Mutating a nanobody against a Bacilli XRE family regulator

The starting design was a 120-residue nanobody modelled against a helical surface and adjoining loops of an XRE family transcriptional regulator from Bacilli.

Target sequence: MLRITLAAARVNVGMKQEEAAEALSAILGEKVTRQKVAYYEQHPDDTPIKFANAFSKIYNISRDNIFFNCESTLSYTIKNRREVS

Starting nanobody: QVQLQESGGGSVQAGGSLRLSCVASGSGVSIVATDWYRQAPGKQRELVAGINTYGETDYGDFVKGRFTISRDNAKNTVYLQMDSLKPEDTAVYYCAAIGQRRGRYLGLYWGHGTQVTVSS

In silico complex, binder last:
């Protein structure tokens, strides 16, 4: 399945990060800063499902075509390594 | 410019059903997602349901399978079927739509709202 980054999806619809933050704030009913948008673009695996749904709507792209990595497997692996002594 | 018109609100007894409609009109703008929100007195507005052009849906946690969002593209209409209604569902229900033109985001457009009242 072909996927693109959050940043690419945003650029494809002609939005700056500030504009995306404003649109997300409106549809989620909570304050979303430009810094939060930048954070999810750099750490897509931290994107909560409510934000993934909102991004999909404002960028007019299926959730399946955005690279998120919604699984928490890495977190589990890191915890197991830290417990080895 | 996009205008949204809600209809189908009203009063119903607990356990009853209502079907809300949101009809979009306007030219030069493509609707790429439509959401239903609700707001009760003294509470914050909350998402009820949403649907995008790909048919992907999302629902507020409180819905618990009682409501179904759907779209009829031929009529430019988005429906919210509300079953098993509870007094807690009493609110003004708003539709909101995300618009684009030539593949670019334009903004979020709101309807005026329709009252839903559920009596015990």
């Amino acid at each position: 399945m072909l996927r693109i980054t959050l940043a690419a999806a945003r650029v494809n619809v002609g939005m700056k990060q500030e504009e995306a933050a404003e649109a997300l704030s409106a549809i989620l009913g909570e304050k979303v800063t430009r810094q939060k948008v930048a954070y999810y673009e750099q750490h897509p695996d931290d994107t909560p499902i409510k934000f993934a749904n909102a991004f999909s709507k404002i960028y007019n792209i299926s959730r399946d075509n955005i690279f998120f990595n919604c699984e928490s497997t890495l977190s589990y692996t890191i915890k197991n390594r830290r417990e080895v002594s | 410019q996009v205008q949204l018109q809600e209809s189908g609100g009203g009063s119903v007894q607990a356990g009853g059903s209502l079907r809300l409609s949101c009809v979009a009109s306007g030219s030069g703008v493509s609707i790429v997602a439509t959401d239903w929100y609700r707001q009760a007195p003294g509470k914050q507005r909350e998402l009820v349901a949403g649907i995008n052009t790909y048919g992907e849906t999302d629902y507020g946690d409180f819905v618990k399978g009682r409501f179904t969002i759907s779209r009829d593209n031929a009529k430019n209409t988005v429906y919210l079927q509300m079953d098993s209604l509870k007094p807690e569902d009493t609110a003004v229900y708003y539709c909101a739509a995300i618009g684009q033109r030539r593949g670019r985001y334009l903004g979020l457009y709101w309807g005026h709202g329709t009252q839903v009242t559920v009596s015990s």

Numbering runs sequentially along each chain, without an antibody scheme. All structures and changes in binding were computed, and none was confirmed by measurement.

The nanobody's CDR2 lay along the target's Asn60 to Arg63, while CDR3 covered target residues Val13, Met15, Ala23, Ala26, Ile27 and Ile58. Between them, the target's Lys57 formed salt bridges with the nanobody's Asp35 and Asp58. Framework residues Tyr37 and Arg45 hydrogen-bonded to the target backbone at Ile27 and Ala26. This design served as the first parent sequence.

1. Introducing V32E/E56V was predicted to lower binding sharply. In the parent, Val32 of CDR1 rested on the target's Asn60, and Glu56 of CDR2 made a hydrogen bond to target Ser62 and a salt bridge to Arg63. Valine cannot supply those side-chain bonds, but the mutant could not be placed reliably, and neither mutation could be singled out.

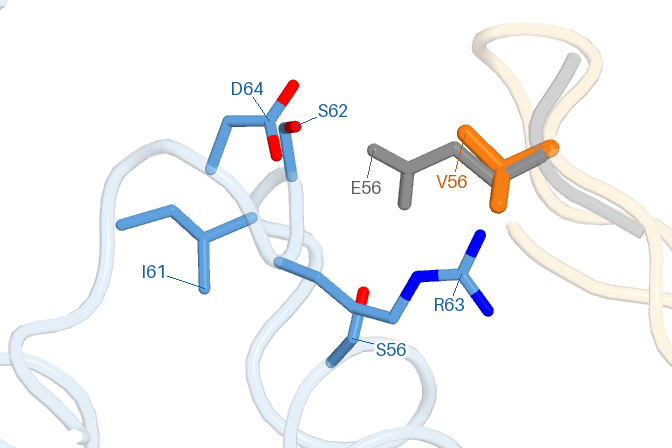
E56V, laid onto the parent's pose near target Ser62, Arg63 and Asp64, with the old side chain gray, the new one orange and target residues blue. Dashes in these pictures mark polar contacts in a single prediction; a bond that most other predictions lack is treated as absent in the text.

2. Set against the parent sequence, Y54E/G103K was far inferior in predicted binding. Tyr54 of CDR2 had lain across the target's Asn60, Ile61 and Ser62, while Gly103 of CDR3 only grazed target Asn12 and Val13. Both sites gained a charge, but with no dependable pose the cause remained unclear.

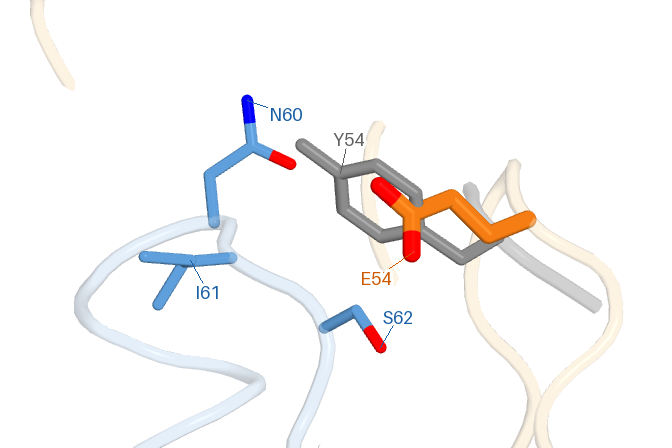
Y54E, laid onto the parent's pose beside target Asn60, Ile61 and Ser62.

3. Following E56V/L108W, the target was expected to be bound much less well. Glu56 again gave up its polar side chain, and a bulky indole replaced CDR3's Leu108, which had touched target Ala26. No convincing pose emerged. Sharing E56V with the first mutant made that mutation a suspect, though it was never tried alone.

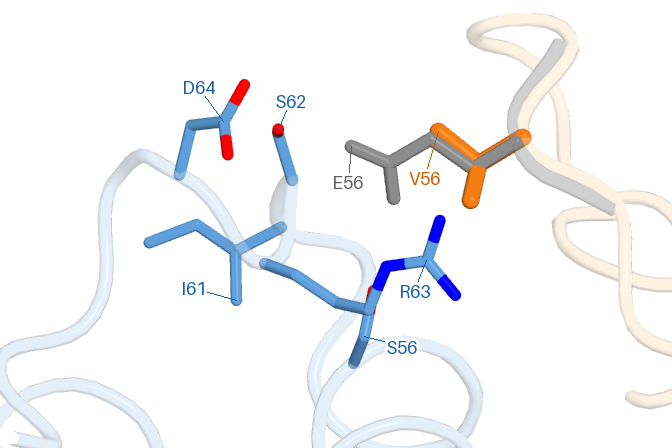
E56V, superimposed on the parent's pose near target Ser56, Ser62 and Arg63.

4. Introducing A33S/Q100H raised predicted binding, and this mutant became the parent sequence. In CDR1, Ser33 sat against target Lys57 as alanine had. In CDR3, Gln100 had contacted only target Asn60, whereas histidine packed against Val13, Tyr59 and Asn60 and hydrogen-bonded to the backbone of Ile58. A compact ring with polar nitrogens plausibly suited this partly polar site, although the two mutations were not separated.

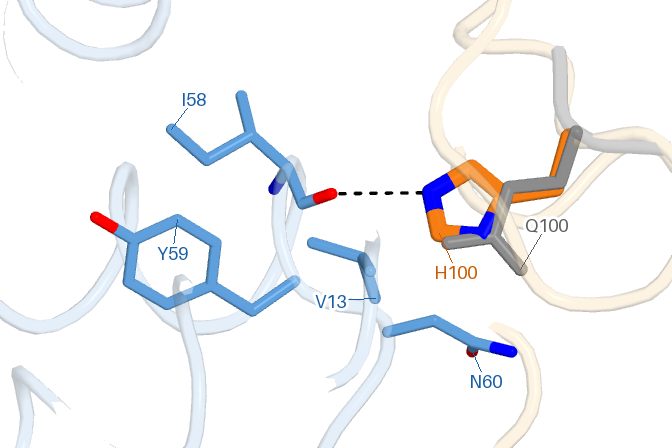
Q100H among target Val13, Ile58, Tyr59 and Asn60.

5. The S33A/Y54E mutant fell far below the parent in computed binding. The restored Ala33 still touched target Lys57, but Glu54 kept neither the tyrosine's packing nor its hydrogen bond to the backbone of target Asn60. An extra carboxylate may have been unwelcome near the nanobody's Glu56 and the target's Asp64, though the reversion could also have contributed.

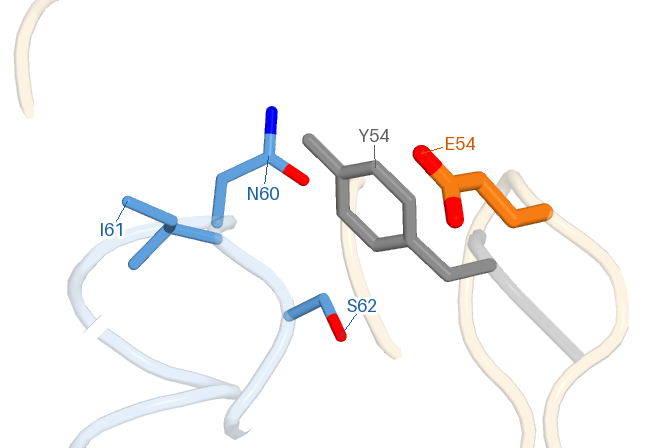
Y54E beside target Asn60, Ile61 and Ser62.

6. With G103W, the target was predicted to be bound less well than by the parent. Tryptophan engaged target Asn12 and Val13 no more than glycine had, and the nanobody's neighbouring Arg104 lost its contact with Val13. The loop may have needed glycine's backbone freedom.

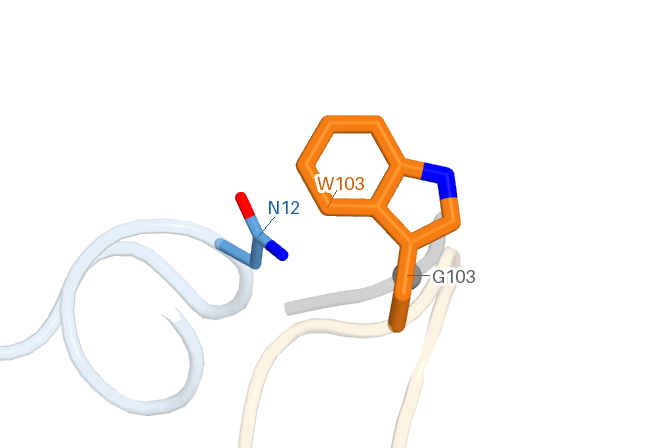
G103W near target Asn12.

7. Introducing L108I increased predicted binding, and the mutation was carried into the parent sequence. Leucine had rested on target Ala26, while isoleucine packed against Ala23 and Ile27. The two side chains are equal in size, so branching closer to the backbone probably gave a better fit to this hydrophobic face of the helix.

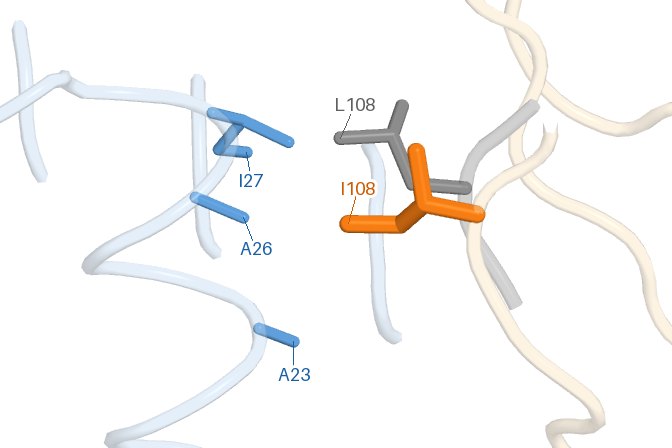
L108I against target Ala23, Ala26 and Ile27.

8. Compared with the parent, N52D was inferior in modelled binding. Asn52 of CDR2 had hydrogen-bonded to target Ser56. Aspartate, which lacks the amide donor, found no lasting partner in this background, and the nanobody's Tyr54 slipped off target Ser62. The new charge apparently went uncompensated.

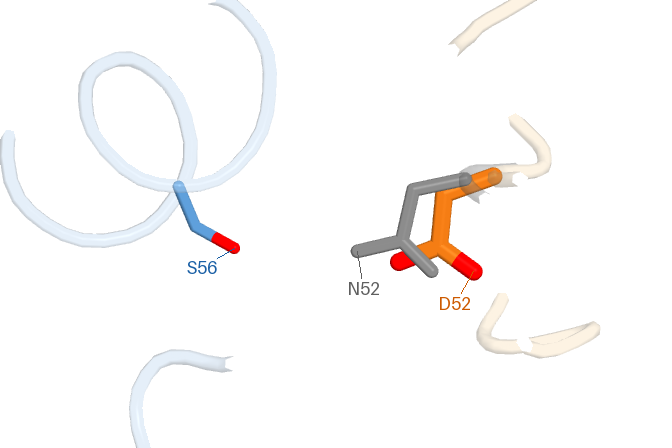
N52D near target Ser56.

9. Following E56D/H100Y, binding was expected to be weaker. The shorter Asp56 kept its hydrogen bond to target Ser62 but lost the packing there and a bond Glu56 had been making to target Ser56. Tyr100 preserved most of the histidine's contacts, but not the one with target Tyr59. The nanobody's Thr53 and Tyr105 also lost hydrogen bonds, and Arg104 left target Val13, so either mutation may have unsettled its neighbours.

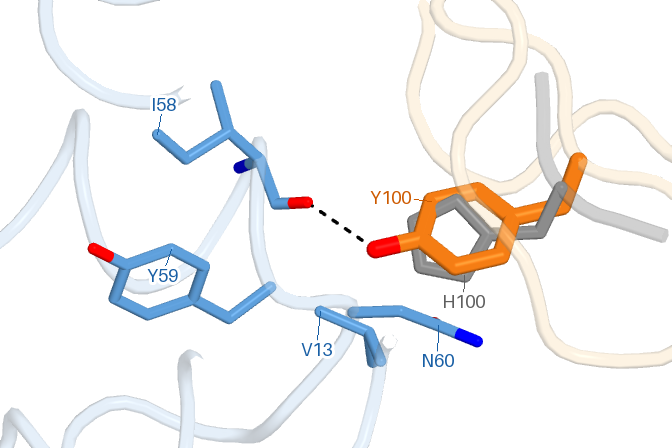
H100Y with target Val13, Ile58, Tyr59 and Asn60.

10. Introducing I98L greatly lowered predicted binding. At this CDR3 position, leucine touched the same target residues as isoleucine: Ile27, Lys57 and Ile58. However, the nanobody's His100 came away from target Tyr59 and Asn60, and Arg104 from Val13, despite new CDR2 contacts with target Arg63. Isoleucine's shape seemed to help position the rest of CDR3.

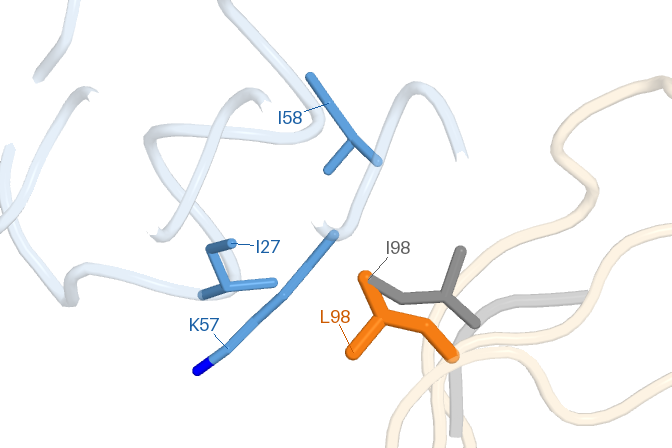
I98L against target Ile27, Lys57 and Ile58.

11. The Y105P mutant was far inferior to the parent in predicted binding. Tyr105 of CDR3 had packed on target Val13, Met15 and Ala23 and made a main-chain hydrogen bond with Val13. Proline, with neither an aromatic ring nor a backbone NH, retained none of this. The nanobody's Ile98 and His100 lost contacts too, suggesting that the tyrosine anchored the loop.

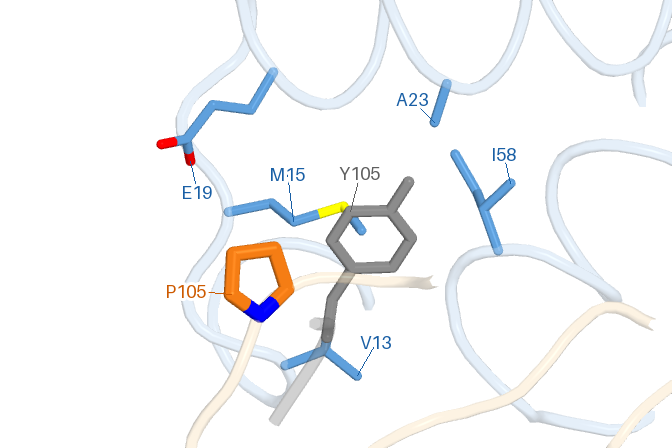
Y105P near target Val13, Met15, Ala23 and Ile58.

12. After E56Q/G103W, the target was predicted to be bound far less well. Gln56 kept the hydrogen bond to target Ser62, traded Ser56 for Arg63 and removed a like charge near target Asp64. Trp103 remained marginal to the interface. G103W had already been unfavorable alone, but these contacts did not explain the size of the drop.

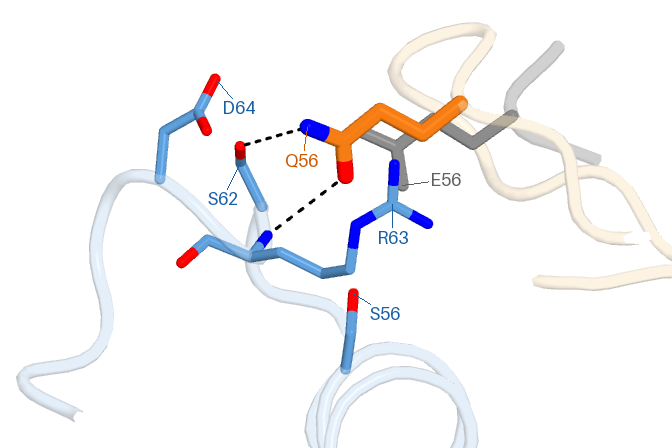
E56Q with target Ser56, Ser62, Arg63 and Asp64.

13. Introducing V32L/Y54G reduced computed binding severely. Leu32 touched target Asn60 as valine had, while Gly54 lost the tyrosine's hold on target Asn60, Ile61 and Ser62. The nanobody's Glu56 also let go of Ser62, and His100 of target Tyr59. Glycine may have loosened CDR2, though a cost from leucine could not be excluded.

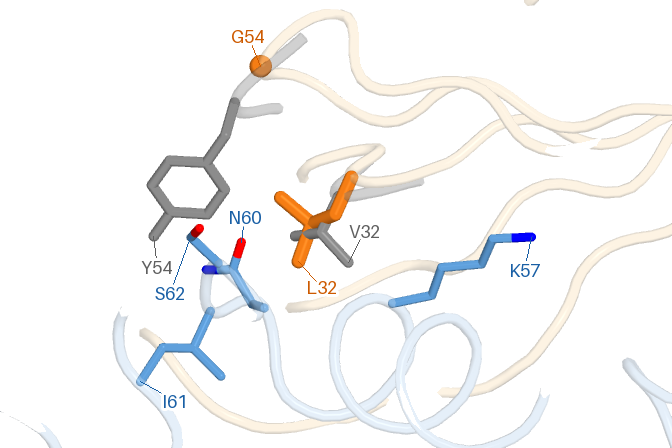
V32L/Y54G near target Lys57, Asn60, Ile61 and Ser62.

14. Against the parent sequence, Y105G/I108V was much poorer in predicted binding. Both CDR3 side chains shrank, and neither position kept steady contact with the patch formed by target Val13, Met15, Ala23 and Ile27. The nanobody's Leu106 picked up target Ala23 and Ile58, but Ile98 and His100 lost packing. Too little hydrophobic bulk probably remained to seat the loop.

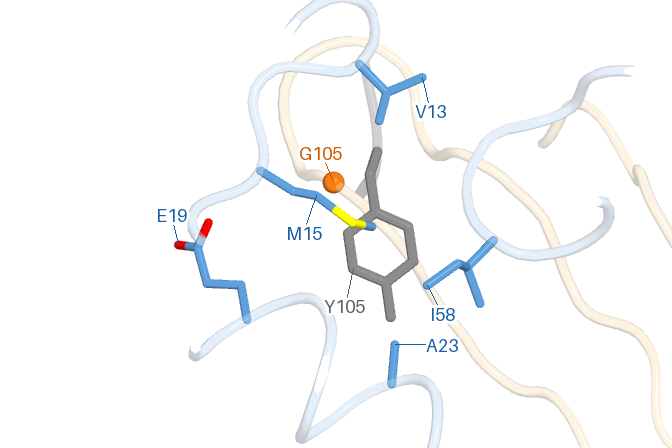
Y105G near target Val13, Met15, Ala23 and Ile58.

15. Following Y54Q, the target was expected to be bound about as well as before, and the parent was retained. Yet Gln54 kept none of the tyrosine's contacts, and the nanobody's Thr53 lost its hydrogen bond to target Asn60. The ring was apparently dispensable, so lost packing alone was an unlikely explanation for the mutants carrying glutamate or glycine here. Charge, flexibility or their accompanying mutations may have mattered more.

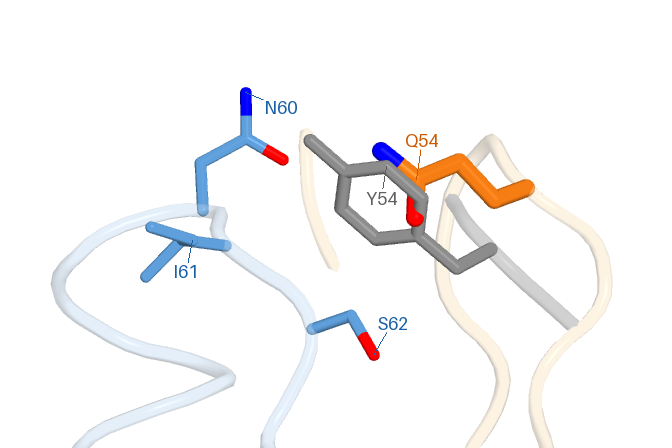
Y54Q beside target Asn60, Ile61 and Ser62.

16. Introducing Y54F/Y105K was predicted to weaken binding greatly. Phe54 preserved the packing on target Asn60, Ile61 and Ser62, though not the hydrogen bond. Lys105 left the hydrophobic patch for a salt bridge with target Glu19, and the nanobody's Asp35 and Ile98 lost packing on target Lys57. Given the tolerance of Y54Q, losing Tyr105 was the likelier cause.

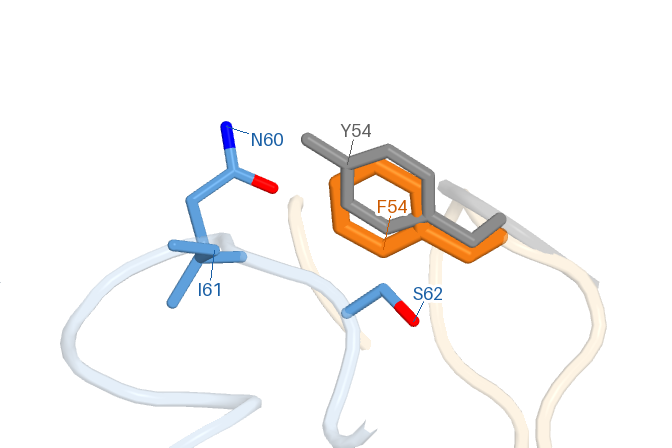
Y54F against target Asn60, Ile61 and Ser62.

17. The D35F/N52D mutant was superior in predicted binding and became the parent sequence. At CDR1 position 35, phenylalanine gave up the salt bridge to target Lys57 and packed on both that lysine and target Ile27. Asp52 took up a salt bridge to Lys57 in place of the asparagine's bond to target Ser56, and the nanobody's Ser33 and Glu56 gained hydrogen bonds to the lysine. Since N52D alone had been unfavorable, removing Asp35 probably freed the lysine to pair with Asp52. D35F was not tried alone.

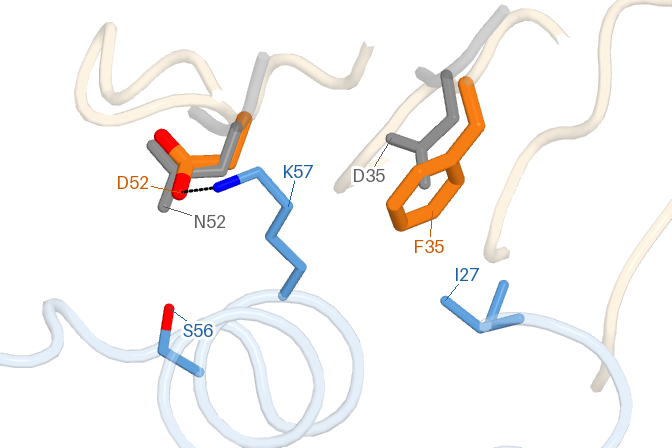
D35F/N52D around target Ile27, Ser56 and Lys57.

18. With I98Q, the target was predicted to be bound much more weakly. Glutamine stayed on target Ile58 and hydrogen-bonded to its backbone, but lost Ile27, while the nanobody's Ser33 and Phe35 came off target Lys57. As with leucine, the disturbance spread to other residues, again suggesting that isoleucine supported the surrounding interface.

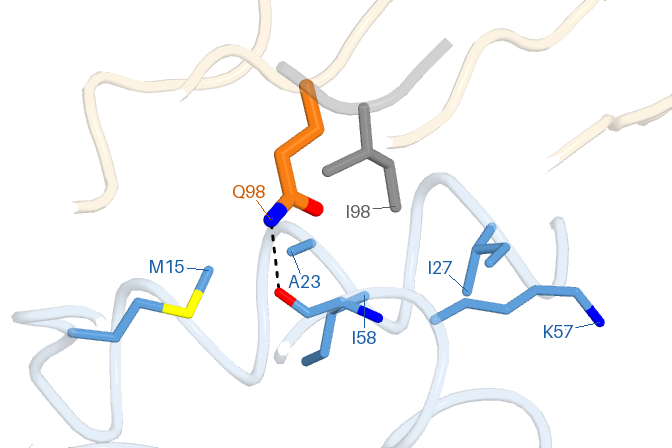
I98Q near target Ile27, Lys57 and Ile58.

19. Introducing V32P/G103A lowered predicted binding, and the parent was kept. Pro32 still rested on target Asn60, and Ala103 only brushed target Asn12 and Val13, so the contacts offered no explanation. Both mutations restrict the backbone, which may have strained the loops.

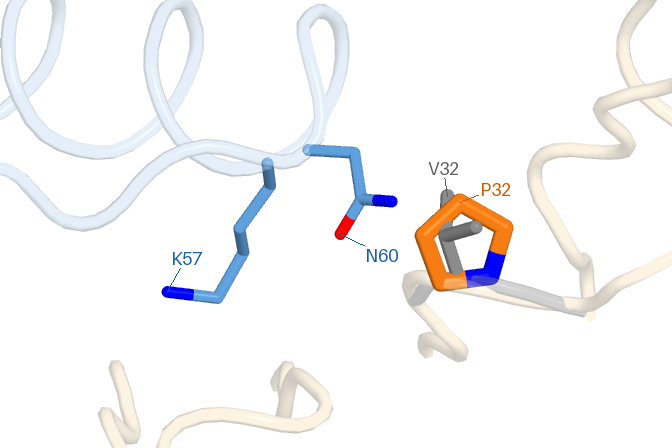
V32P near target Lys57 and Asn60.

The best design overall was mutant 17, carrying A33S/D35F/N52D/Q100H/L108I. Its predicted binding was far better than that of the starting design, and its interface was modelled with confidence.

Final nanobody: QVQLQESGGGSVQAGGSLRLSCVASGSGVSIVSTFWYRQAPGKQRELVAGIDTYGETDYGDFVKGRFTISRDNAKNTVYLQMDSLKPEDTAVYYCAAIGHRRGRYLGIYWGHGTQVTVSS

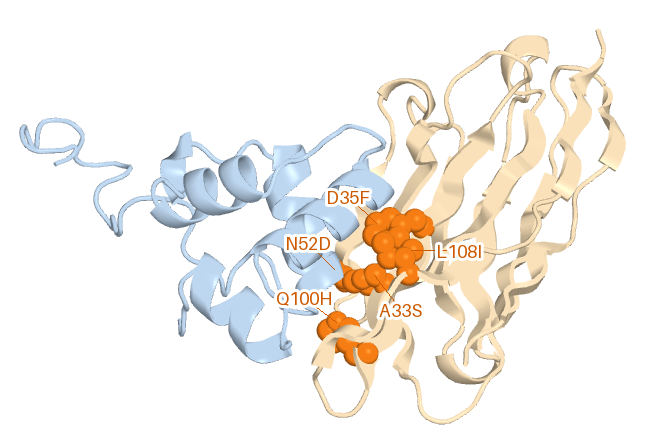
The final complex, with the target pale blue, the nanobody pale orange and the side chains that differ from the start as orange spheres.

For this target, the predictions favored a closely fitted hydrophobic surface over its Val13, Met15, Ala23, Ile27 and Ile58. The nanobody supplied this through aromatic Tyr105, β-branched Ile98 and Ile108, and Phe35, with Tyr37 bonding to the backbone of target Ile27. The target's Lys57 was best met by the acidic Asp52 and Asp58, with Phe35 and Ser33 alongside. The nanobody's His100 provided a small polar ring against target Tyr59 and Asn60, and Glu56 a hydrogen bond to target Ser62. Position 54 accepted either tyrosine or neutral glutamine.

The predictions argued against replacing Ile98, even with leucine, or Tyr105, even in exchange for a salt bridge. They also disfavored adding a side chain at Gly103 and introducing Asp52 while Asp35 remained. Glutamate or glycine at position 54, and changes to Val32 or Glu56, appeared only in double mutants with weaker predicted binding, so the case against them was less direct.